# Mutational analysis of a nanobody against a Lachnospiraceae DUF551 protein

A tryptophan, the middle one of three in a row on a β-strand, was the most distinctive residue of the site examined on a DUF551 domain-containing protein from Lachnospiraceae. Every effect described here was judged from the interface of a predicted structure, so structures and outcomes alike were computed, not measured.

Target sequence, possibly a single domain of the protein: MNILEKILEEIEERKKAYHMYSKEVDMIAMLDIRQRMRELNCVEKIIRSHMDEVKNDDWIPVEERLPEEDERYKGRKVIDVLVTTAKGKATKVQRQSHNGYWWWGRIYGEPTAWQPLPEPYIKNPK

Starting nanobody (VHH): QVQLQESGGGLVQAGGSLRLSCAASGSTSNILRTGWYRQAPGKQRELLASIFPDGSTDYADSVKDRFTISRDNAKNTVYLQINSLKPEDTAVYYCNSIVLLSPYSNEEYWGQGTQVTVSS

Residues were numbered sequentially along each chain, not by an antibody scheme. The central tryptophan, target W103, was contacted in the starting model by binder L32 and R33 in CDR1, F52 in CDR2 and I98 in CDR3. CDR2 also faced target H98, N99 and Y101, while CDR3 reached target W104 and loop residues including V62, E63, L66 and P111. Each variant was built from and compared with the template, meaning the best design at that point.

## Y104N+S105W

The CDR3 double mutation Y104N+S105W was predicted to be advantageous, and the variant became the template. Binder Y104 had rested against target M37, V62, E63 and L66. The smaller asparagine retained only V62 from this group, along with the backbone hydrogen bond to target W104.

At binder position 105, serine had contacted only target P111, whereas tryptophan lay across G109, E110 and P111 and hydrogen-bonded to the G109 backbone. Binder N106 also gained contact with target W103. The broad indole ring plausibly outweighed the lost tyrosine packing, although this variant did not separate the two mutations.

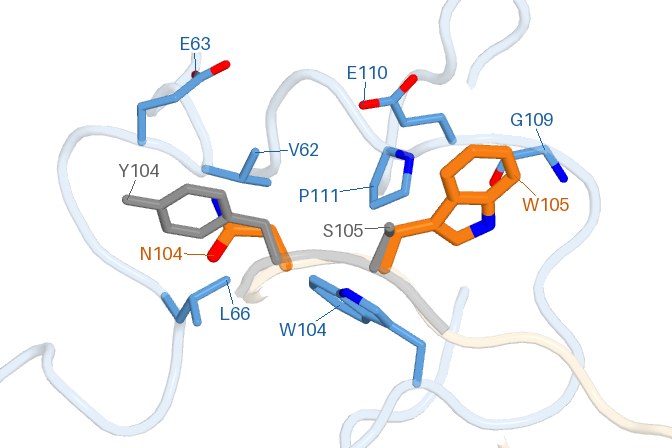
Y104N+S105W beside target V62, E63, L66, W104 and G109 to P111, with old side chains in gray, new ones in orange and target residues in blue. Dashes in these pictures mark polar contacts in a single prediction; the text goes by what most predictions agree on, which may be fewer bonds.

## N104Y+W105G

The modelled interface deteriorated sharply with N104Y+W105G, and the template was kept. The restored tyrosine contacted target V62 and E63, but glycine at binder position 105 only grazed target W104 and E110, with no bond to G109. New contacts from binder L101 and S102 to target E110 did not compensate. Removal of the indole, perhaps compounded by the flexibility of glycine, seemed the likelier cause.

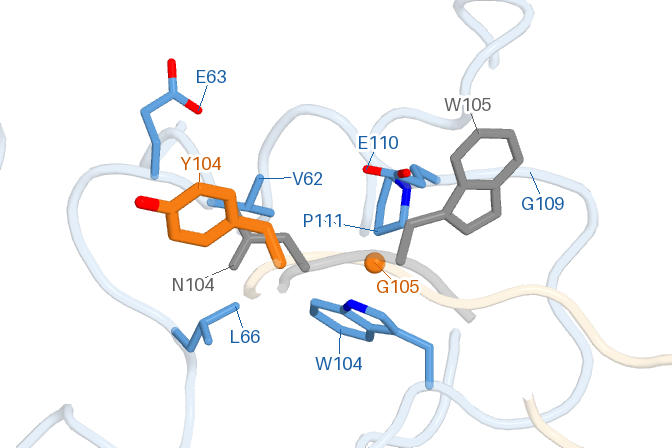
N104Y+W105G with target V62, E63, L66, W104 and G109 to P111.

## P53S

P53S in CDR2 was predicted to be damaging and was not retained. Proline had leaned against target Y101, which serine scarcely reached. Nearby hydrogen bonds were rearranged: binder D54 exchanged its backbone bond to target Y101 for a side-chain bond, and binder D58 replaced S56 as the partner of target H98. In this template, the packing or rigidity of proline may have helped to seat the loop.

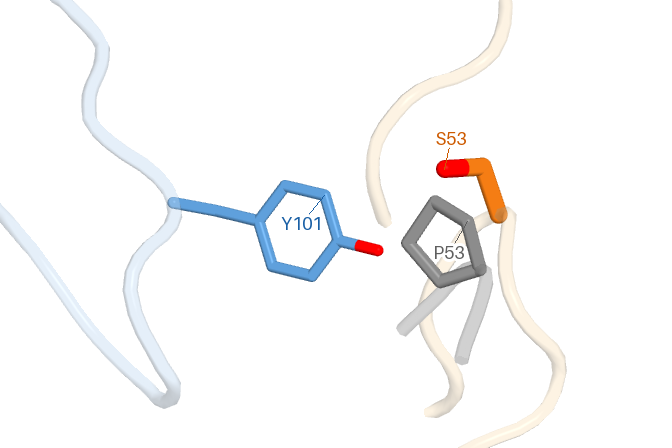
P53S next to target Y101.

## L32E

The CDR1 mutation L32E was predicted to be severely damaging and was discarded. Leucine had packed against target Y101 and W103, and with glutamate no reliable pose was obtained. A carboxylate is costly to strip of water and was probably a poor substitute for a hydrocarbon side chain beside these aromatic rings.

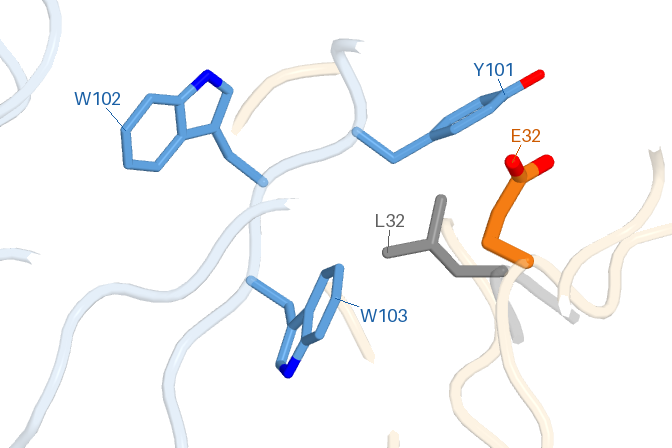
L32E with target Y101, W102 and W103.

## F52L+S56D

Combining F52L+S56D in CDR2 caused a large deterioration of the modelled interface, leaving the template unchanged. Binder F52 had contacted target H98, Y101 and W103, and binder S56 had hydrogen-bonded to target H98. The variant could not be placed with confidence, so its contacts were unknown. Loss of the aromatic ring, an extra negative charge between binder D54 and D58, or both could have been responsible.

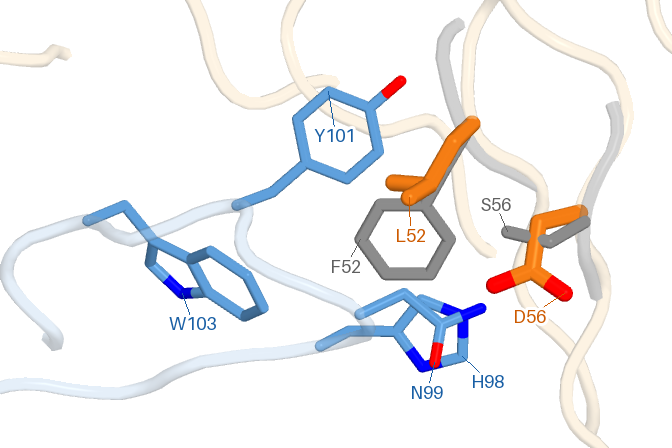
F52L+S56D, overlaid on the template pose, with target H98, N99, Y101 and W103.

## S56P

With S56P the modelled interface deteriorated, and serine was kept. Proline lacked the hydroxyl available for bonding to target H98 and made only marginal contact with target N99. The pose also shifted: binder F52 reached target N99, binder D58 bonded to target H98 and binder N104 met target L66, while binder D54 lost its backbone bond to target Y101. The cost may have come from the lost bonds or from the constraint that proline places on the backbone.

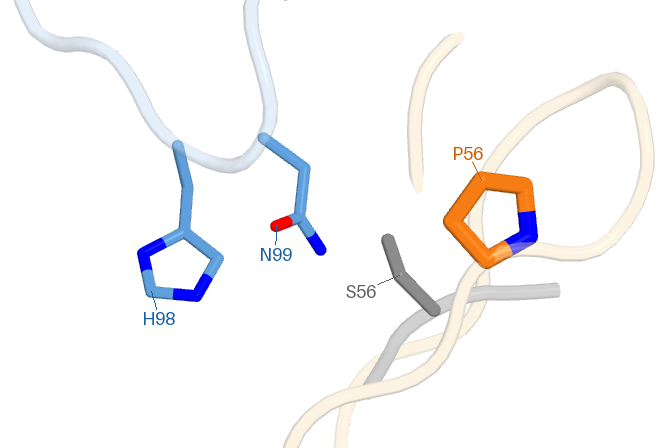
S56P alongside target H98 and N99.

## E108I

E108I in CDR3 improved the modelled interface and was carried forward. Glutamate had made no consistent contact with the target, whereas isoleucine settled against target G105. Glycine leaves the backbone exposed, which may have offered a suitable surface for a nonpolar side chain.

CDR2 contacts changed as well. Binder F52 gained target N99 and lost W103, binder D54 and D58 gained hydrogen bonds to target Y101 and H98, respectively, and binder S56 lost its bond to H98. The benefit was therefore not necessarily all local.

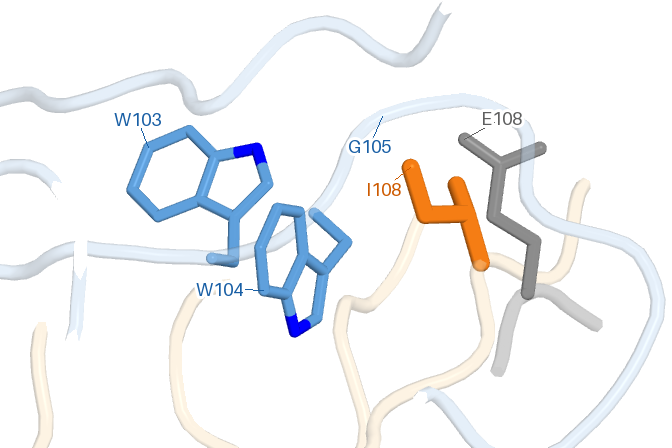
E108I near target W103, W104 and G105.

## D54Y

D54Y in CDR2 was predicted to be highly damaging and was rejected. Aspartate had engaged target Y101 through packing and through both backbone and side-chain hydrogen bonds. The tyrosine variant yielded no dependable pose, suggesting that a bulky ring could not reproduce the close polar fit of the short carboxylate.

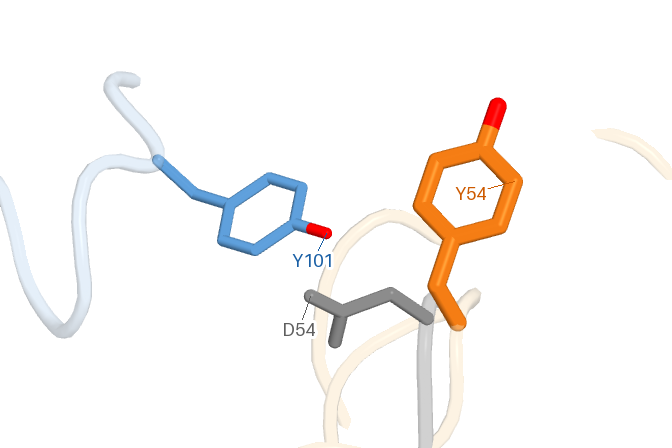
D54Y, overlaid on the template pose, with target Y101.

## I98V

The CDR3 mutation I98V was predicted to be tolerated, with no clear gain or loss, so the template retained isoleucine. Valine packed against target W103 as isoleucine had. A branched hydrophobic side chain one carbon smaller appeared sufficient for this contact.

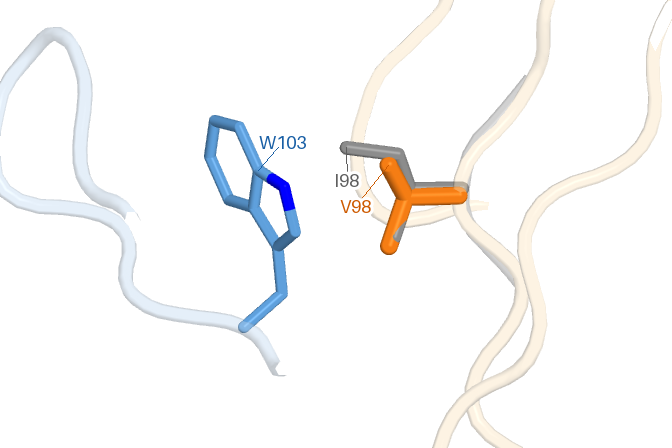
I98V against target W103.

## N104Y

Introduced alone, N104Y was predicted to be advantageous and entered the template, restoring the starting residue. Tyrosine preserved the backbone hydrogen bond to target W104 and extended the packing from target V62 to E63 and L66, presumably because its ring spanned a patch too wide for asparagine. Although the background differed, this result pointed to binder position 105 as the source of both the gain with Y104N+S105W and the loss with N104Y+W105G.

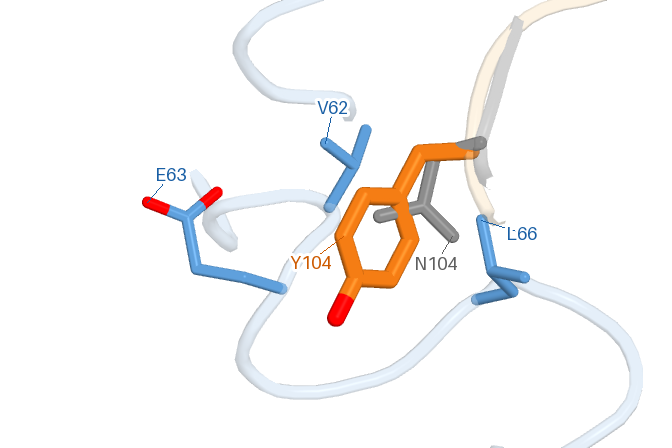
N104Y with target V62, E63 and L66.

## F52V

A steep deterioration of the modelled interface followed F52V, which was not adopted. Phenylalanine had lain against target H98, N99 and Y101, and with valine the placement of the nanobody became uncertain. Together with F52L+S56D, this suggested that smaller aliphatic side chains could not replace the flat ring, though only valine was tested alone.

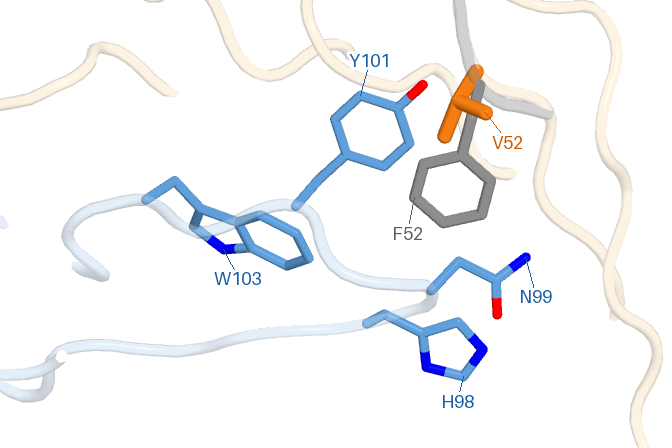
F52V, overlaid on the template pose, with target H98, N99, Y101 and W103.

## I98A

I98A was predicted to be strongly damaging, and isoleucine again remained. The template residue had contacted target W103, but the alanine variant had no well-defined pose. Since valine had been tolerated, the position appeared to need a minimum of hydrophobic bulk that a lone methyl group could not supply.

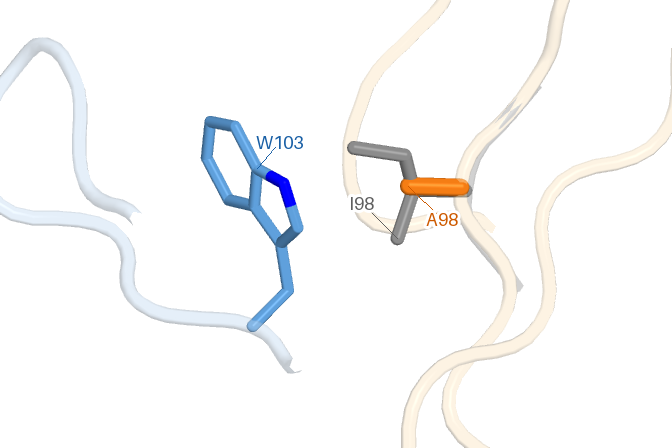
I98A, overlaid on the template pose, with target W103.

## L32P+S50A

The modelled interface was about as favorable with L32P+S50A as without, and neither mutation was carried forward. Proline at binder position 32 gave up the packing of leucine against target Y101 and W103, only brushing Y101. In CDR2, binder S50 had lacked a stable contact, and alanine lightly touched target H98. Binder R33 gained a hydrogen bond to target H98, while binder D54 lost its packing against target Y101.

The new bond may have offset the losses, but the contacts did not clearly explain the result. It did suggest that the damage from L32E owed more to the added charge than to the missing leucine.

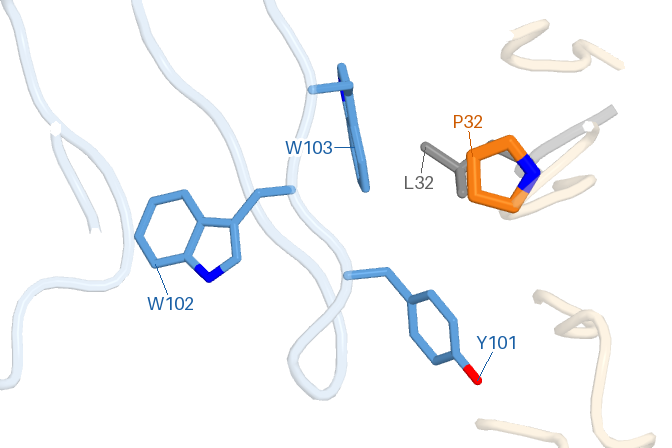
L32P with target Y101, W102 and W103.

## D58E+W105A

The pair D58E+W105A was predicted to be very damaging and was dropped. Glutamate at binder position 58 maintained the hydrogen bond and packing that aspartate had made with target H98. Alanine at binder position 105 held only target P111, losing G109, E110 and the hydrogen bond. The contacts thus implicated W105A, although a contribution from D58E could not be excluded.

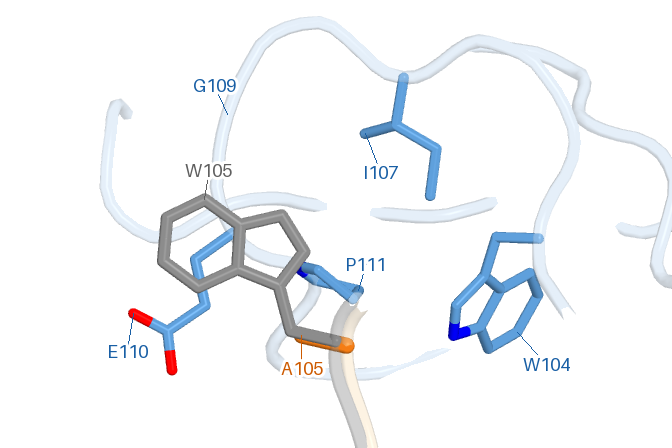
W105A with target W104, I107, G109, E110 and P111.

## W105Y

The modelled interface deteriorated with W105Y, so tryptophan stayed. Tyrosine still covered target G109, E110 and P111 but did not hydrogen-bond to the G109 backbone. Aromatic packing apparently supplied only part of the benefit at this position, with the remainder plausibly coming from the well-placed NH or larger surface of the indole.

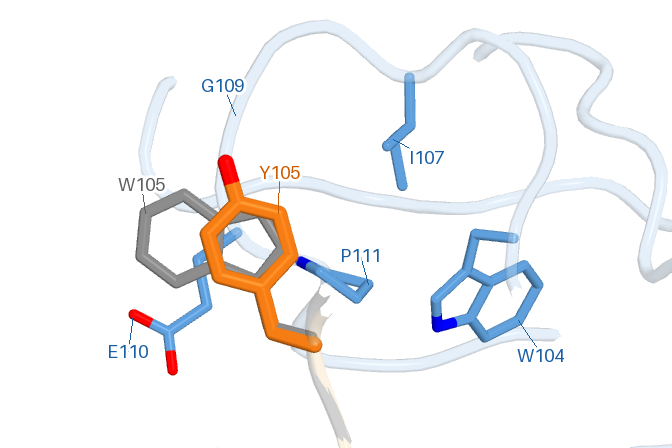
W105Y beside target W104, I107, G109, E110 and P111.

## P53S with Y104 and I108

Repeated on the template containing Y104 and I108, P53S was predicted to be tolerated, but it offered no gain and was not kept. As before, serine largely lost the contact that proline made with target Y101. That local change could not explain the different outcomes, and the intervening CDR3 mutations may have made the interface less dependent on proline.

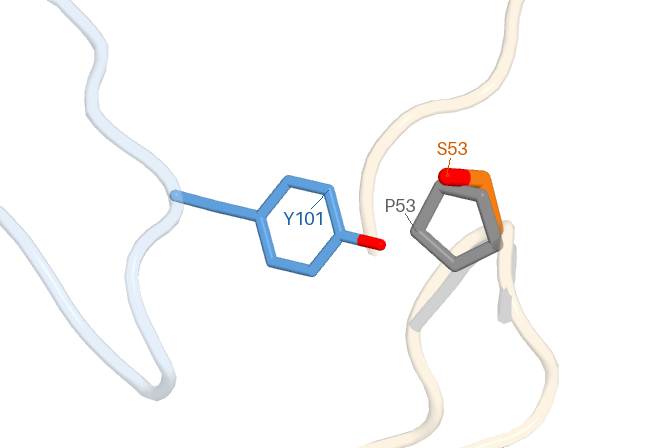
P53S shown with target Y101.

## Final design and interface preferences

The best design differed from the start by S105W+E108I, position 104 having returned to tyrosine. Its modelled interface was greatly improved over that of the starting nanobody, although it was predicted with only moderate confidence.

Final sequence: QVQLQESGGGLVQAGGSLRLSCAASGSTSNILRTGWYRQAPGKQRELLASIFPDGSTDYADSVKDRFTISRDNAKNTVYLQINSLKPEDTAVYYCNSIVLLSPYWNEIYWGQGTQVTVSS

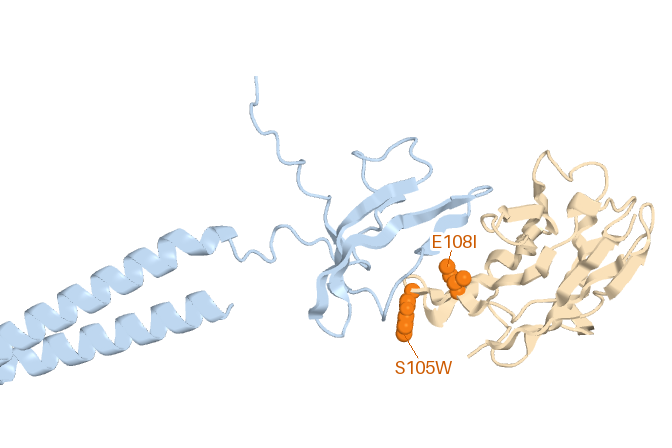
The whole final complex, with the target in pale blue, the binder in pale orange and the side chains that differ from the start as orange spheres.

The predictions favored a binder that covered the aromatic strand residues of the target and reached the adjacent loops with large CDR3 side chains. In CDR3, they favored tryptophan at position 105 to cover target G109 to P111 and bond to the backbone, tyrosine at 104 to span target V62, E63 and L66, and isoleucine over glutamate at 108, opposite target G105. Binder position 98 called for a branched hydrophobic residue, isoleucine or valine, against target W103. In CDR2, the preferred residues facing target H98, N99 and Y101 were an aromatic F52 and the short hydrogen-bonding D54 and S56.

The predictions disfavored a negative charge at binder position 32, smaller aliphatic residues at 52, a bulky ring at 54, proline at 56, alanine at 98 and every tested replacement for tryptophan at 105. Binder L32 and P53 were replaceable in some backgrounds, but no variant that changed either improved the modelled interface.